A tyrosine on a loop near the end of the target's chain is the landmark of this site, with a tryptophan and a methionine on the neighbouring helix. The target is a PH domain-containing protein from Dikarya, possibly just one domain of it, and the binder is an 87-residue minibinder.

Target sequence: MSSIWTALIRTHHITSRKKVGKLRSAASNHDIYALLRSGGCPGIMYCEGSESGVKDWVADVQRLRYKDFQLVKKAAEKQSDDDDDDGNGGGHGHGRRKSEINNRDEGGRLEEVGSVKEFGACMAERGVTRWWRNGMGYVHDD

Starting binder: SKRDKKIIKVINKLLPILEVLLKERARNKQMVKEDGGNAKKYKKKIAILHEQSVTVQNAVYDLVKLLEPKNKAKEFGKWMKVLIELD

Folding the sequences together gives this model.
Amino acid sequence: MSSIWTALIRTHHITSRKKVGKLRSAASNHDIYALLRSGGCPGIMYCEGSESGVKDWVADVQRLRYKDFQLVKKAAEKQSDDDDDDGNGGGHGHGRRKSEINNRDEGGRLEEVGSVKEFGACMAERGVTRWWRNGMGYVHDD
Amino acid sequence: SKRDKKIIKVINKLLPILEVLLKERARNKQMVKEDGGNAKKYKKKIAILHEQSVTVQNAVYDLVKLLEPKNKAKEFGKWMKVLIELD
Repeated sequence: MSSIWTALIRTHHITSRKKVGKLRSAASNHDIYALLRSGGCPGIMYCEGSESGVKDWVADVQRLRYKDFQLVKKAAEKQSDDDDDDGNGGGHGHGRRKSEINNRDEGGRLEEVGSVKEFGACMAERGVTRWWRNGMGYVHDD
Repeated sequence: SKRDKKIIKVINKLLPILEVLLKERARNKQMVKEDGGNAKKYKKKIAILHEQSVTVQNAVYDLVKLLEPKNKAKEFGKWMKVLIELD
């Protein structure tokens, strides 16, 4: 069973429709899910898929030369918010069907959101809130 | 540095403005749900507030980029907290 890999990129903006079109094609070609925060500062890109798919998609982003490009989370195995549980099989092994996920999350696609909060909601749905906030430099009150 | 202190002073004035814009936008998004008969009016306000907030978001980011590394990281974190929580 292949592991799931992720990466996180920050840029100044994501506003070029031509470049986004190229990234959409790249997401399809590499069979990865990509999420972009476009239209404002900062530009944010998340991707999820196989190791090779994620690494290749990140290389495609680098070649497009977005202003202020920073790979703030390198391509690596997905660090889920709930990675505390080797005993996830404590759910008795039979009940891990995710019917809505089976119908919707096929990979090989790119989505755009227009706000950082909306991006964060998507990261929560993917189970990577801690990883994502850390990559973005979120500072807690202390 | 003295330069950084001046820049941070401006950032500190802009962040509350950004917060007001984002909170007002959120209020209008809620009004679409609560008063759907006036949804077109609220959606028009949301679009305007969005454009205004993007202008301020960009200004803060550009100012943060001018800071020395330690101050840059700190002010970026403050700005990112506002966006994560309110944008």

At the start, the binder's helix 3 lies against that tyrosine, Y138, and target residues P42, V116, W132 and M136. Its helix 2 meets target H12, R37, C41 and D68. All structures and binding effects here are computed rather than measured, so they may be mistaken. Each design makes one swap in the current lead, initially the starting binder, and is compared with it.

Does I84→Q favour or disfavour binding?

Result: It is predicted to disfavour binding. On helix 3, the binder's I84 nestles against target W132, R133 and Y138. Glutamine still touches W132 and hydrogen-bonds to Y138, but gives up the other packing. A polar amide seems a poor trade in this largely aromatic patch.

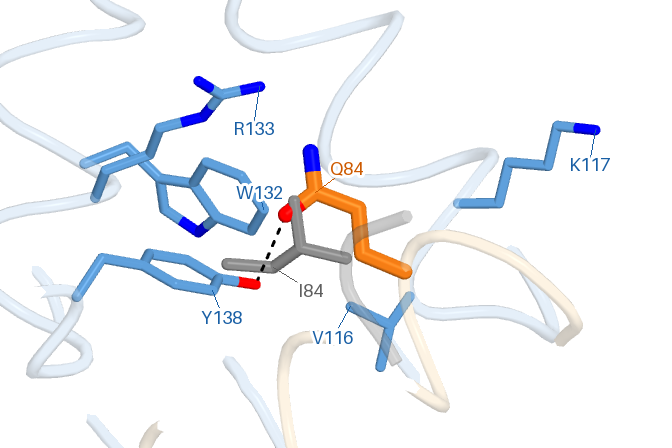
I84→Q, with the old side chain in gray, the new one in orange, and target V116, K117, W132, R133 and Y138 in blue. Here and below, any dashes link polar atoms that lie close in one sampled model; the text counts only contacts that most of the models share.

True or false: the V10→I design and the current lead bind about equally?

Result: True, the predictions are about equal. Binder position 10 lies on helix 1, where neither valine nor the slightly larger isoleucine makes lasting contact with the target. Valine stays.

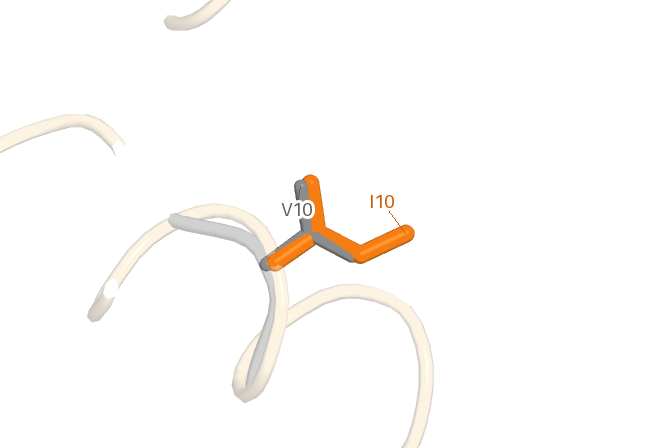
V10→I, with no target residue near enough to show.

Would K81→E impair recognition of the target?

Result: Yes, modelled recognition suffers. The binder's K81, on helix 3, rests on target Y138 and forms a salt bridge with D141. Glutamate reverses the charge, loses both and pairs with target R133 instead, while binder E85 loses its hydrogen bond to Y138. The new bridge apparently cannot cover those losses.

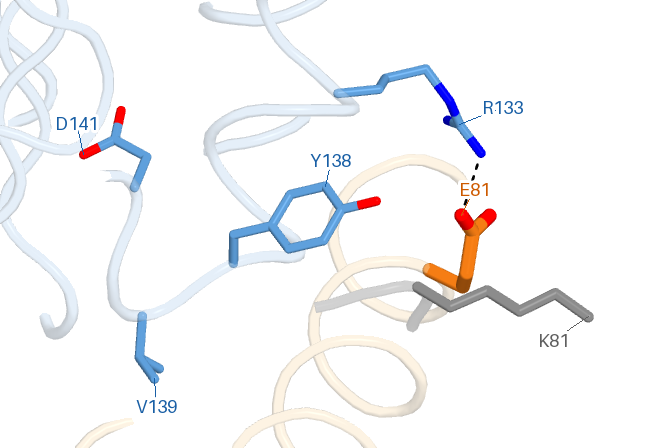
K81→E beside target R133, Y138, V139 and D141.

Is K81→Y likely to make the binder stickier?

Result: No, predicted binding is about unchanged, and lysine stays. Tyrosine keeps the packing against target Y138 without the bridge to D141, which suggests that the bridge is dispensable. New contacts from binder E85 to target K117 and R133 could also be compensating.

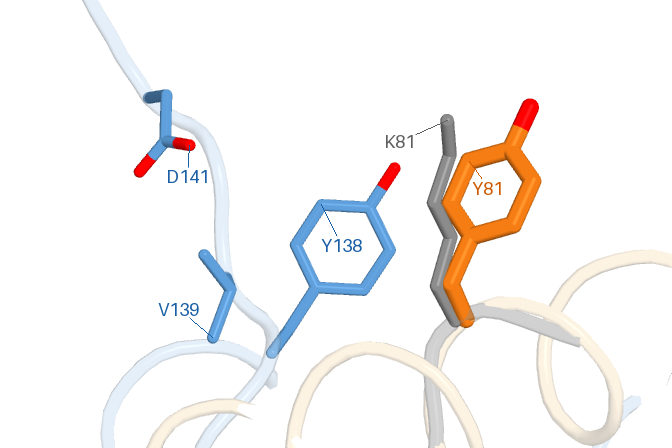
K81→Y beside target Y138, V139 and D141.

Does K81→R help or hinder binding?

Result: Neither, by the prediction, so the current lead stands. Arginine also leans on target Y138 without bridging to D141. Across these swaps, keeping that packing and avoiding a negative charge appear to matter more than the salt bridge.

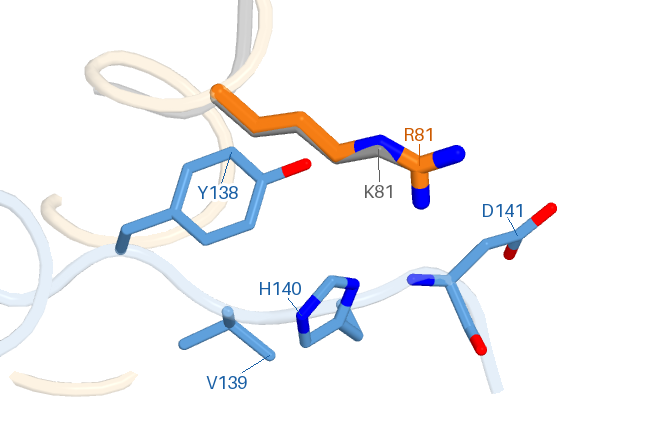
K81→R beside target Y138, V139, H140 and D141.

Is it true that M80→Q binds about as well as the current lead?

Result: False, it is predicted to bind far worse. The binder's M80 reaches from helix 3 to target P42 and M136, both nonpolar. With glutamine, the binder cannot be placed reliably on the target, so there are no new contacts to read. The side chains are similar in size, which points to polarity as the problem.

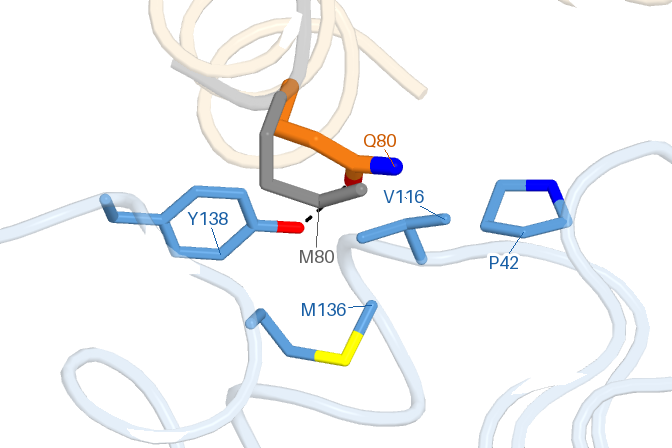
M80→Q with target P42, V116, M136 and Y138.

Would recognition suffer with G77→L?

Result: Yes, it is expected to suffer. The glycine, on binder helix 3, only grazes target G137 and V139, and leucine just brushes G137. Over on helix 2, binder Q57 loses its hydrogen bond to target R37, and binder N58 lets go of target C41. The added bulk may shift how the binder sits.

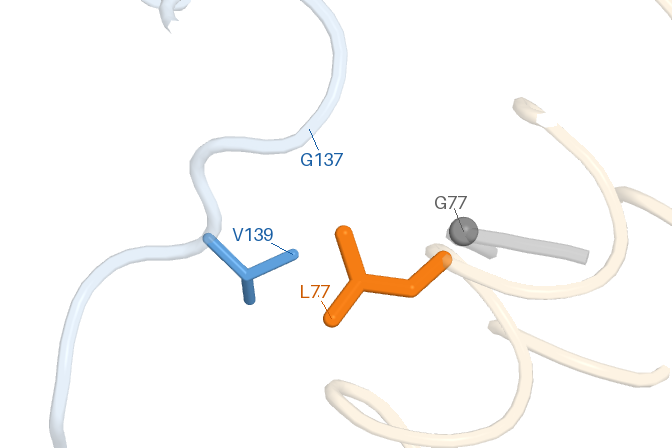
G77→L near target G137 and V139.

Should D87→Y give the binder a tighter grip?

Result: No, the computed grip is weaker. D87, the binder's last residue, forms a salt bridge with target R37 and both packs and hydrogen-bonds with S115 and V116. Tyrosine offers only backbone hydrogen bonds to target V116 and K117. A neutral ring probably cannot stand in for the acid facing that arginine.

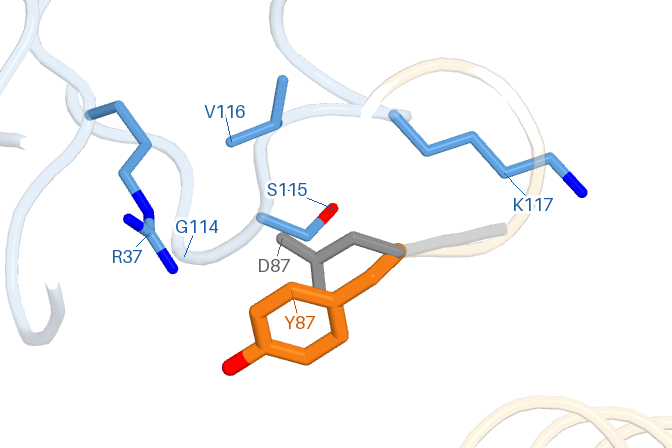
D87→Y with target R37, G114, S115, V116 and K117.

Does I84→W work for or against binding?

Result: Strongly against, in the prediction. Tryptophan keeps isoleucine's contacts with target W132 and R133 and reaches T129, but leaves Y138. Binder E85 also loses its hydrogen bond to that tyrosine. Together with the glutamine result, this suggests a patch that wants a nonpolar side chain of modest size.

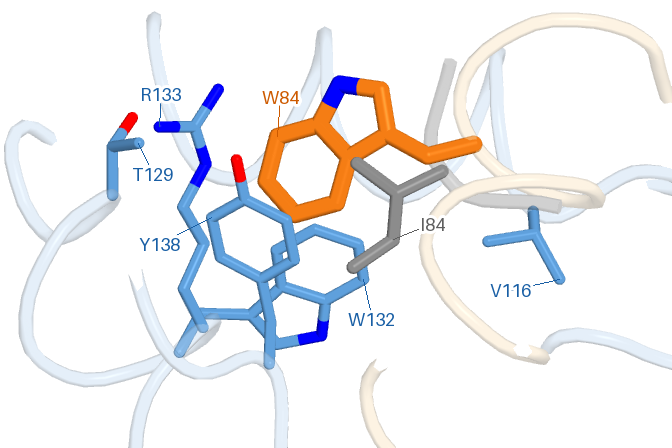
I84→W among target V116, T129, W132, R133 and Y138.

True or false: Y61→R leaves binding about where it is?

Result: False, modelled binding is far worse. On helix 2, the binder's Y61 lies against target H12 and C41 and hydrogen-bonds to D68. Arginine keeps the packing but bonds to H12 instead, while binder Q57 and N58 lose their hydrogen bonds to the target. A flexible, charged chain may seat this helix less well than a flat ring.

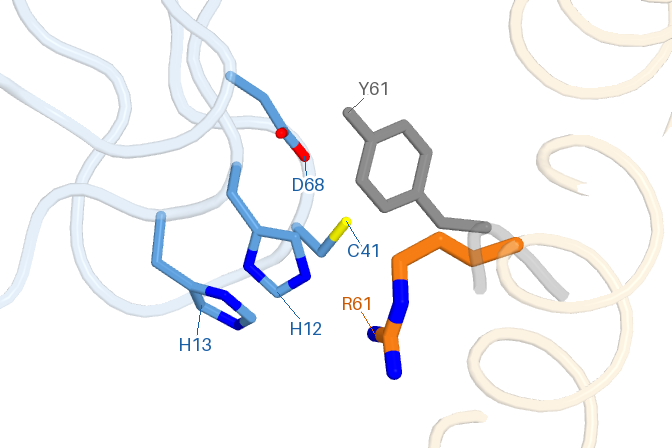
Y61→R with target H12, H13, C41 and D68.

Would Y61→H weaken recognition?

Result: Yes, predicted recognition weakens, though less than with arginine. Histidine keeps a ring against target H12 and C41 but lacks tyrosine's hydrogen bond to D68, and binder N58 slips off target C41. The smaller ring looks like only a partial substitute.

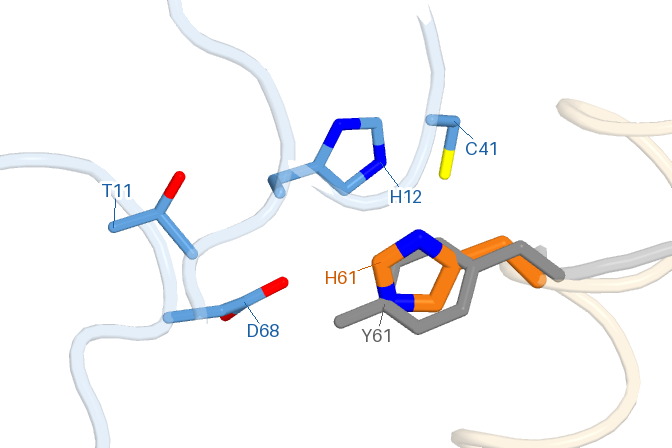
Y61→H with target T11, H12, C41 and D68.

Is the binder likely to be stickier with D87→W?

Result: No, it is expected to be less sticky. Tryptophan stays against target S115 and makes backbone hydrogen bonds with V116 and K117. As with tyrosine, though, the salt bridge to target R37 disappears, a plausible cause of both setbacks.

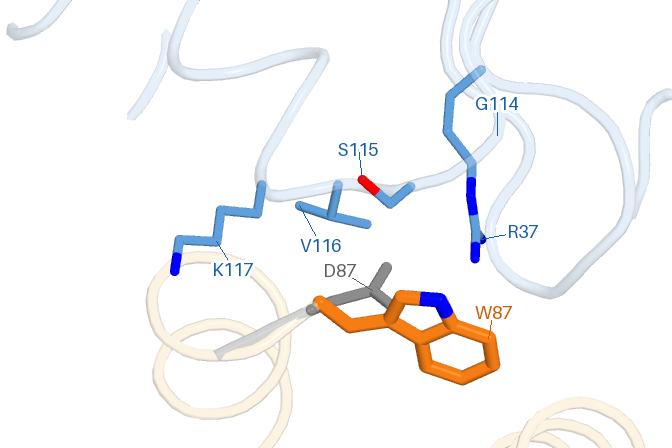
D87→W with target R37, G114, S115, V116 and K117.

Is binding favoured or disfavoured by F76→L?

Result: It is predicted to be favoured, and this design becomes the current lead. The phenylalanine on binder helix 3 presses on target R10, whereas leucine only skims R10 and M136.

On helix 2, binder V54 now meets target G40, and binder Q57 takes over from N58 in packing and hydrogen-bonding with target C41, although binder Y61 loses its bond to target D68. Since leucine itself touches so little, the gain may come from letting the rest of the binder settle differently.

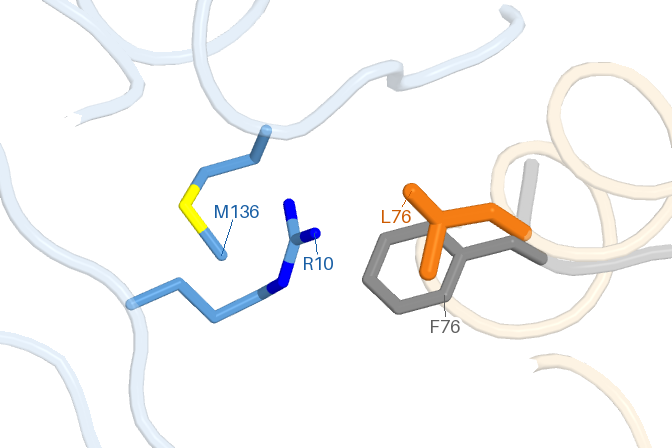
F76→L near target R10 and M136.

True or false: adding W79→F gives about the same binding as the current lead?

Result: False, predicted binding is far better, and the current lead now carries both L76 and F79. The tryptophan on helix 3 touches target C41 and P42, while phenylalanine touches only P42.

Other binder residues gain packing: N58 against target C41, Y61 against target P42, and I84 against target V116. The smaller ring plausibly lets both helices fit more closely. This swap is tested only alongside L76, so its effect alone is unknown.

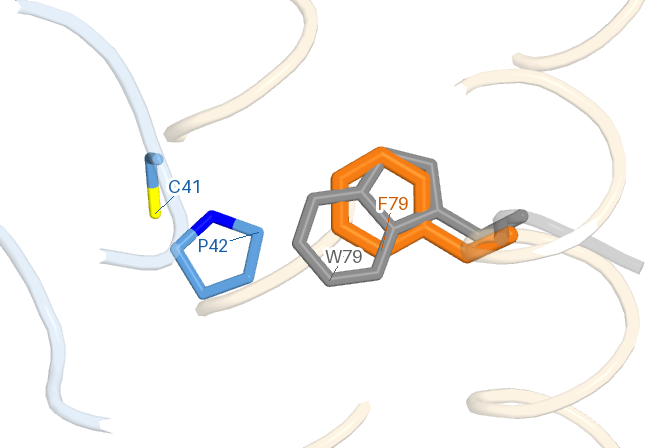
W79→F beside target C41 and P42.

Would K74→G harm recognition?

Result: No, computed recognition holds steady. The lysine on binder helix 3 has no consistent partner on the target, and glycine only just reaches target V139. Little changes at the interface, and lysine is kept.

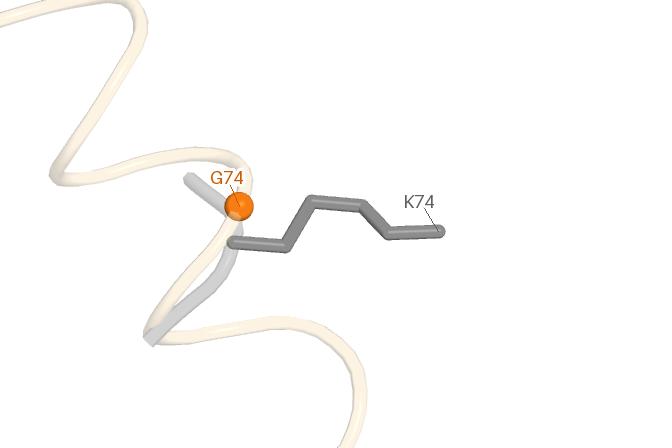
K74→G, with no target residue close enough to draw.

Is K78→M likely to strengthen the binder's hold?

Result: No, the modelled hold is much the same, so the swap is not kept. Binder position 78 is also on helix 3, but neither the charged lysine nor the nonpolar methionine steadily engages the target.

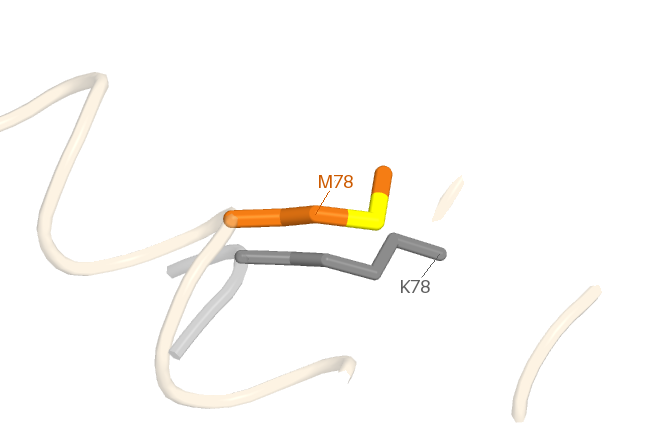
K78→M, with no target residue in close range.

Does K78→L tip binding either way?

Result: Neither way, as predicted here, and lysine stays. Leucine, like lysine, finds no lasting target contact. Binder Y61 picks up packing against target R10, without an evident benefit.

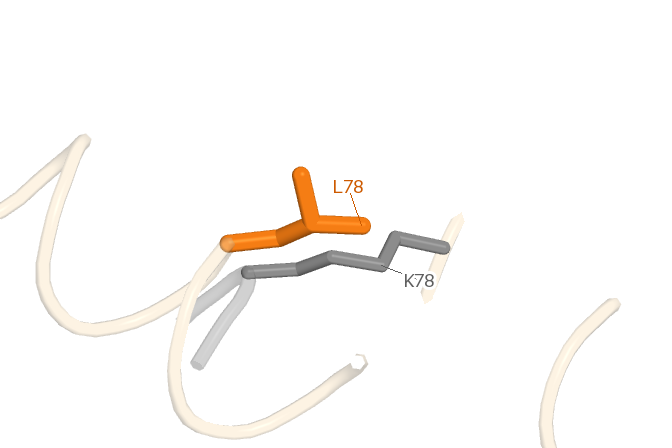
K78→L, with no target residue near enough to appear.

Is it true that Y61→I and the current lead bind about equally?

Result: False, the variant is predicted to bind worse. In the current lead, binder Y61 hydrogen-bonds to target R10 and spreads across H12, C41 and P42. Isoleucine retains only H12. Its short, branched chain has neither tyrosine's reach nor its hydroxyl, which probably explains the drop.

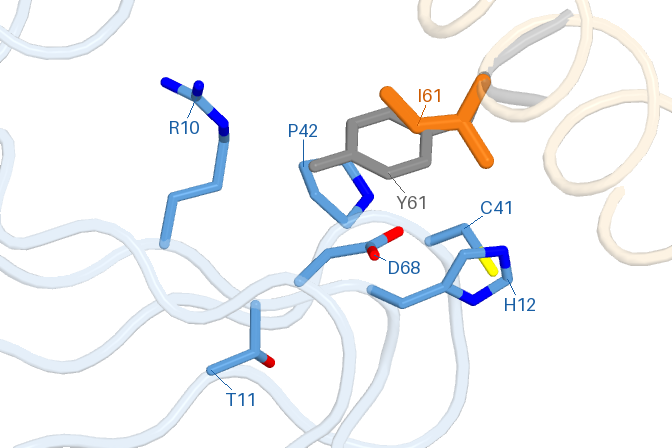
Y61→I with target R10, T11, H12, C41, P42 and D68.

Would M80→W impair recognition?

Result: Yes, the predicted damage is large. Tryptophan keeps methionine's contacts with target P42 and M136 and adds I44 and V116. Elsewhere, however, binder V54 parts from target G40, binder I84 leaves target R133, and binder E85 loses its hydrogen bond to target Y138. The rigid ring may act as a wedge, touching more locally while loosening the wider fit.

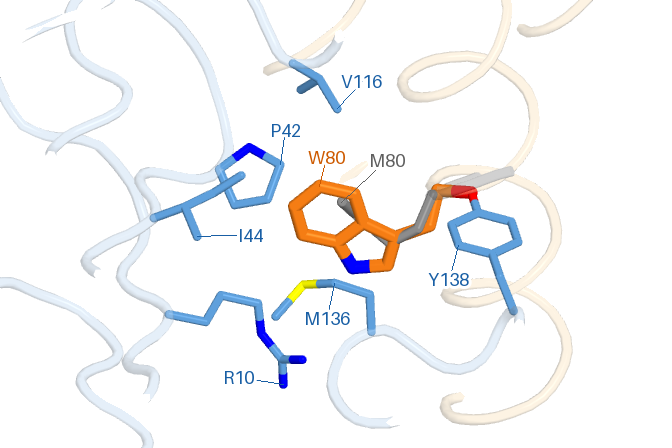
M80→W among target R10, P42, I44, V116, M136 and Y138.

The best design overall is the starting binder with F76→L and W79→F. It is predicted to bind far better than the start, with a confidently modelled interface.

Final binder: SKRDKKIIKVINKLLPILEVLLKERARNKQMVKEDGGNAKKYKKKIAILHEQSVTVQNAVYDLVKLLEPKNKAKELGKFMKVLIELD

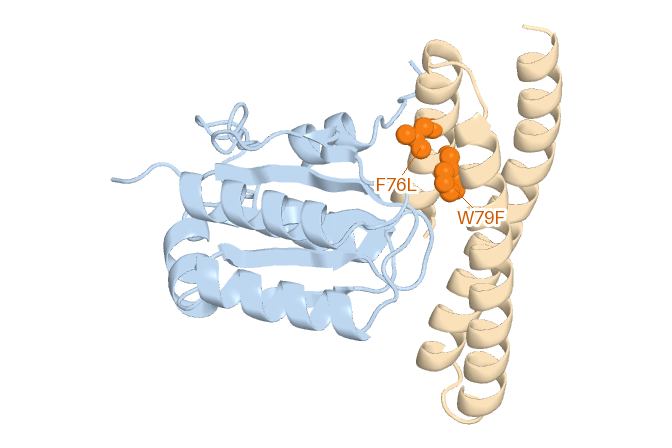
The whole final complex, with the target in pale blue, the binder in pale orange, and the changed side chains L76 and F79 as orange spheres.

So what does this target want? On the binder's helix 3, the predictions favour nonpolar side chains of moderate size: leucine at 76, phenylalanine at 79 against target P42, methionine at 80 against target P42 and M136, and isoleucine at 84 against target V116, W132, R133 and Y138. Binder position 81 accepts lysine, arginine or tyrosine, each resting on target Y138.

On helix 2, they favour tyrosine at 61, spanning target R10, H12, C41 and P42. At the binder's tip, they favour aspartate at 87, paired with target R37. The swaps tried at binder positions 10, 74 and 78 make little difference.

The predictions argue against glutamine or tryptophan at binder positions 80 and 84, leucine in place of the glycine at 77, glutamate at 81, aromatic rings at 87, and arginine, histidine or isoleucine at 61. Overall, they favour a binder that keeps its polar anchors and covers the nonpolar patches without crowding them.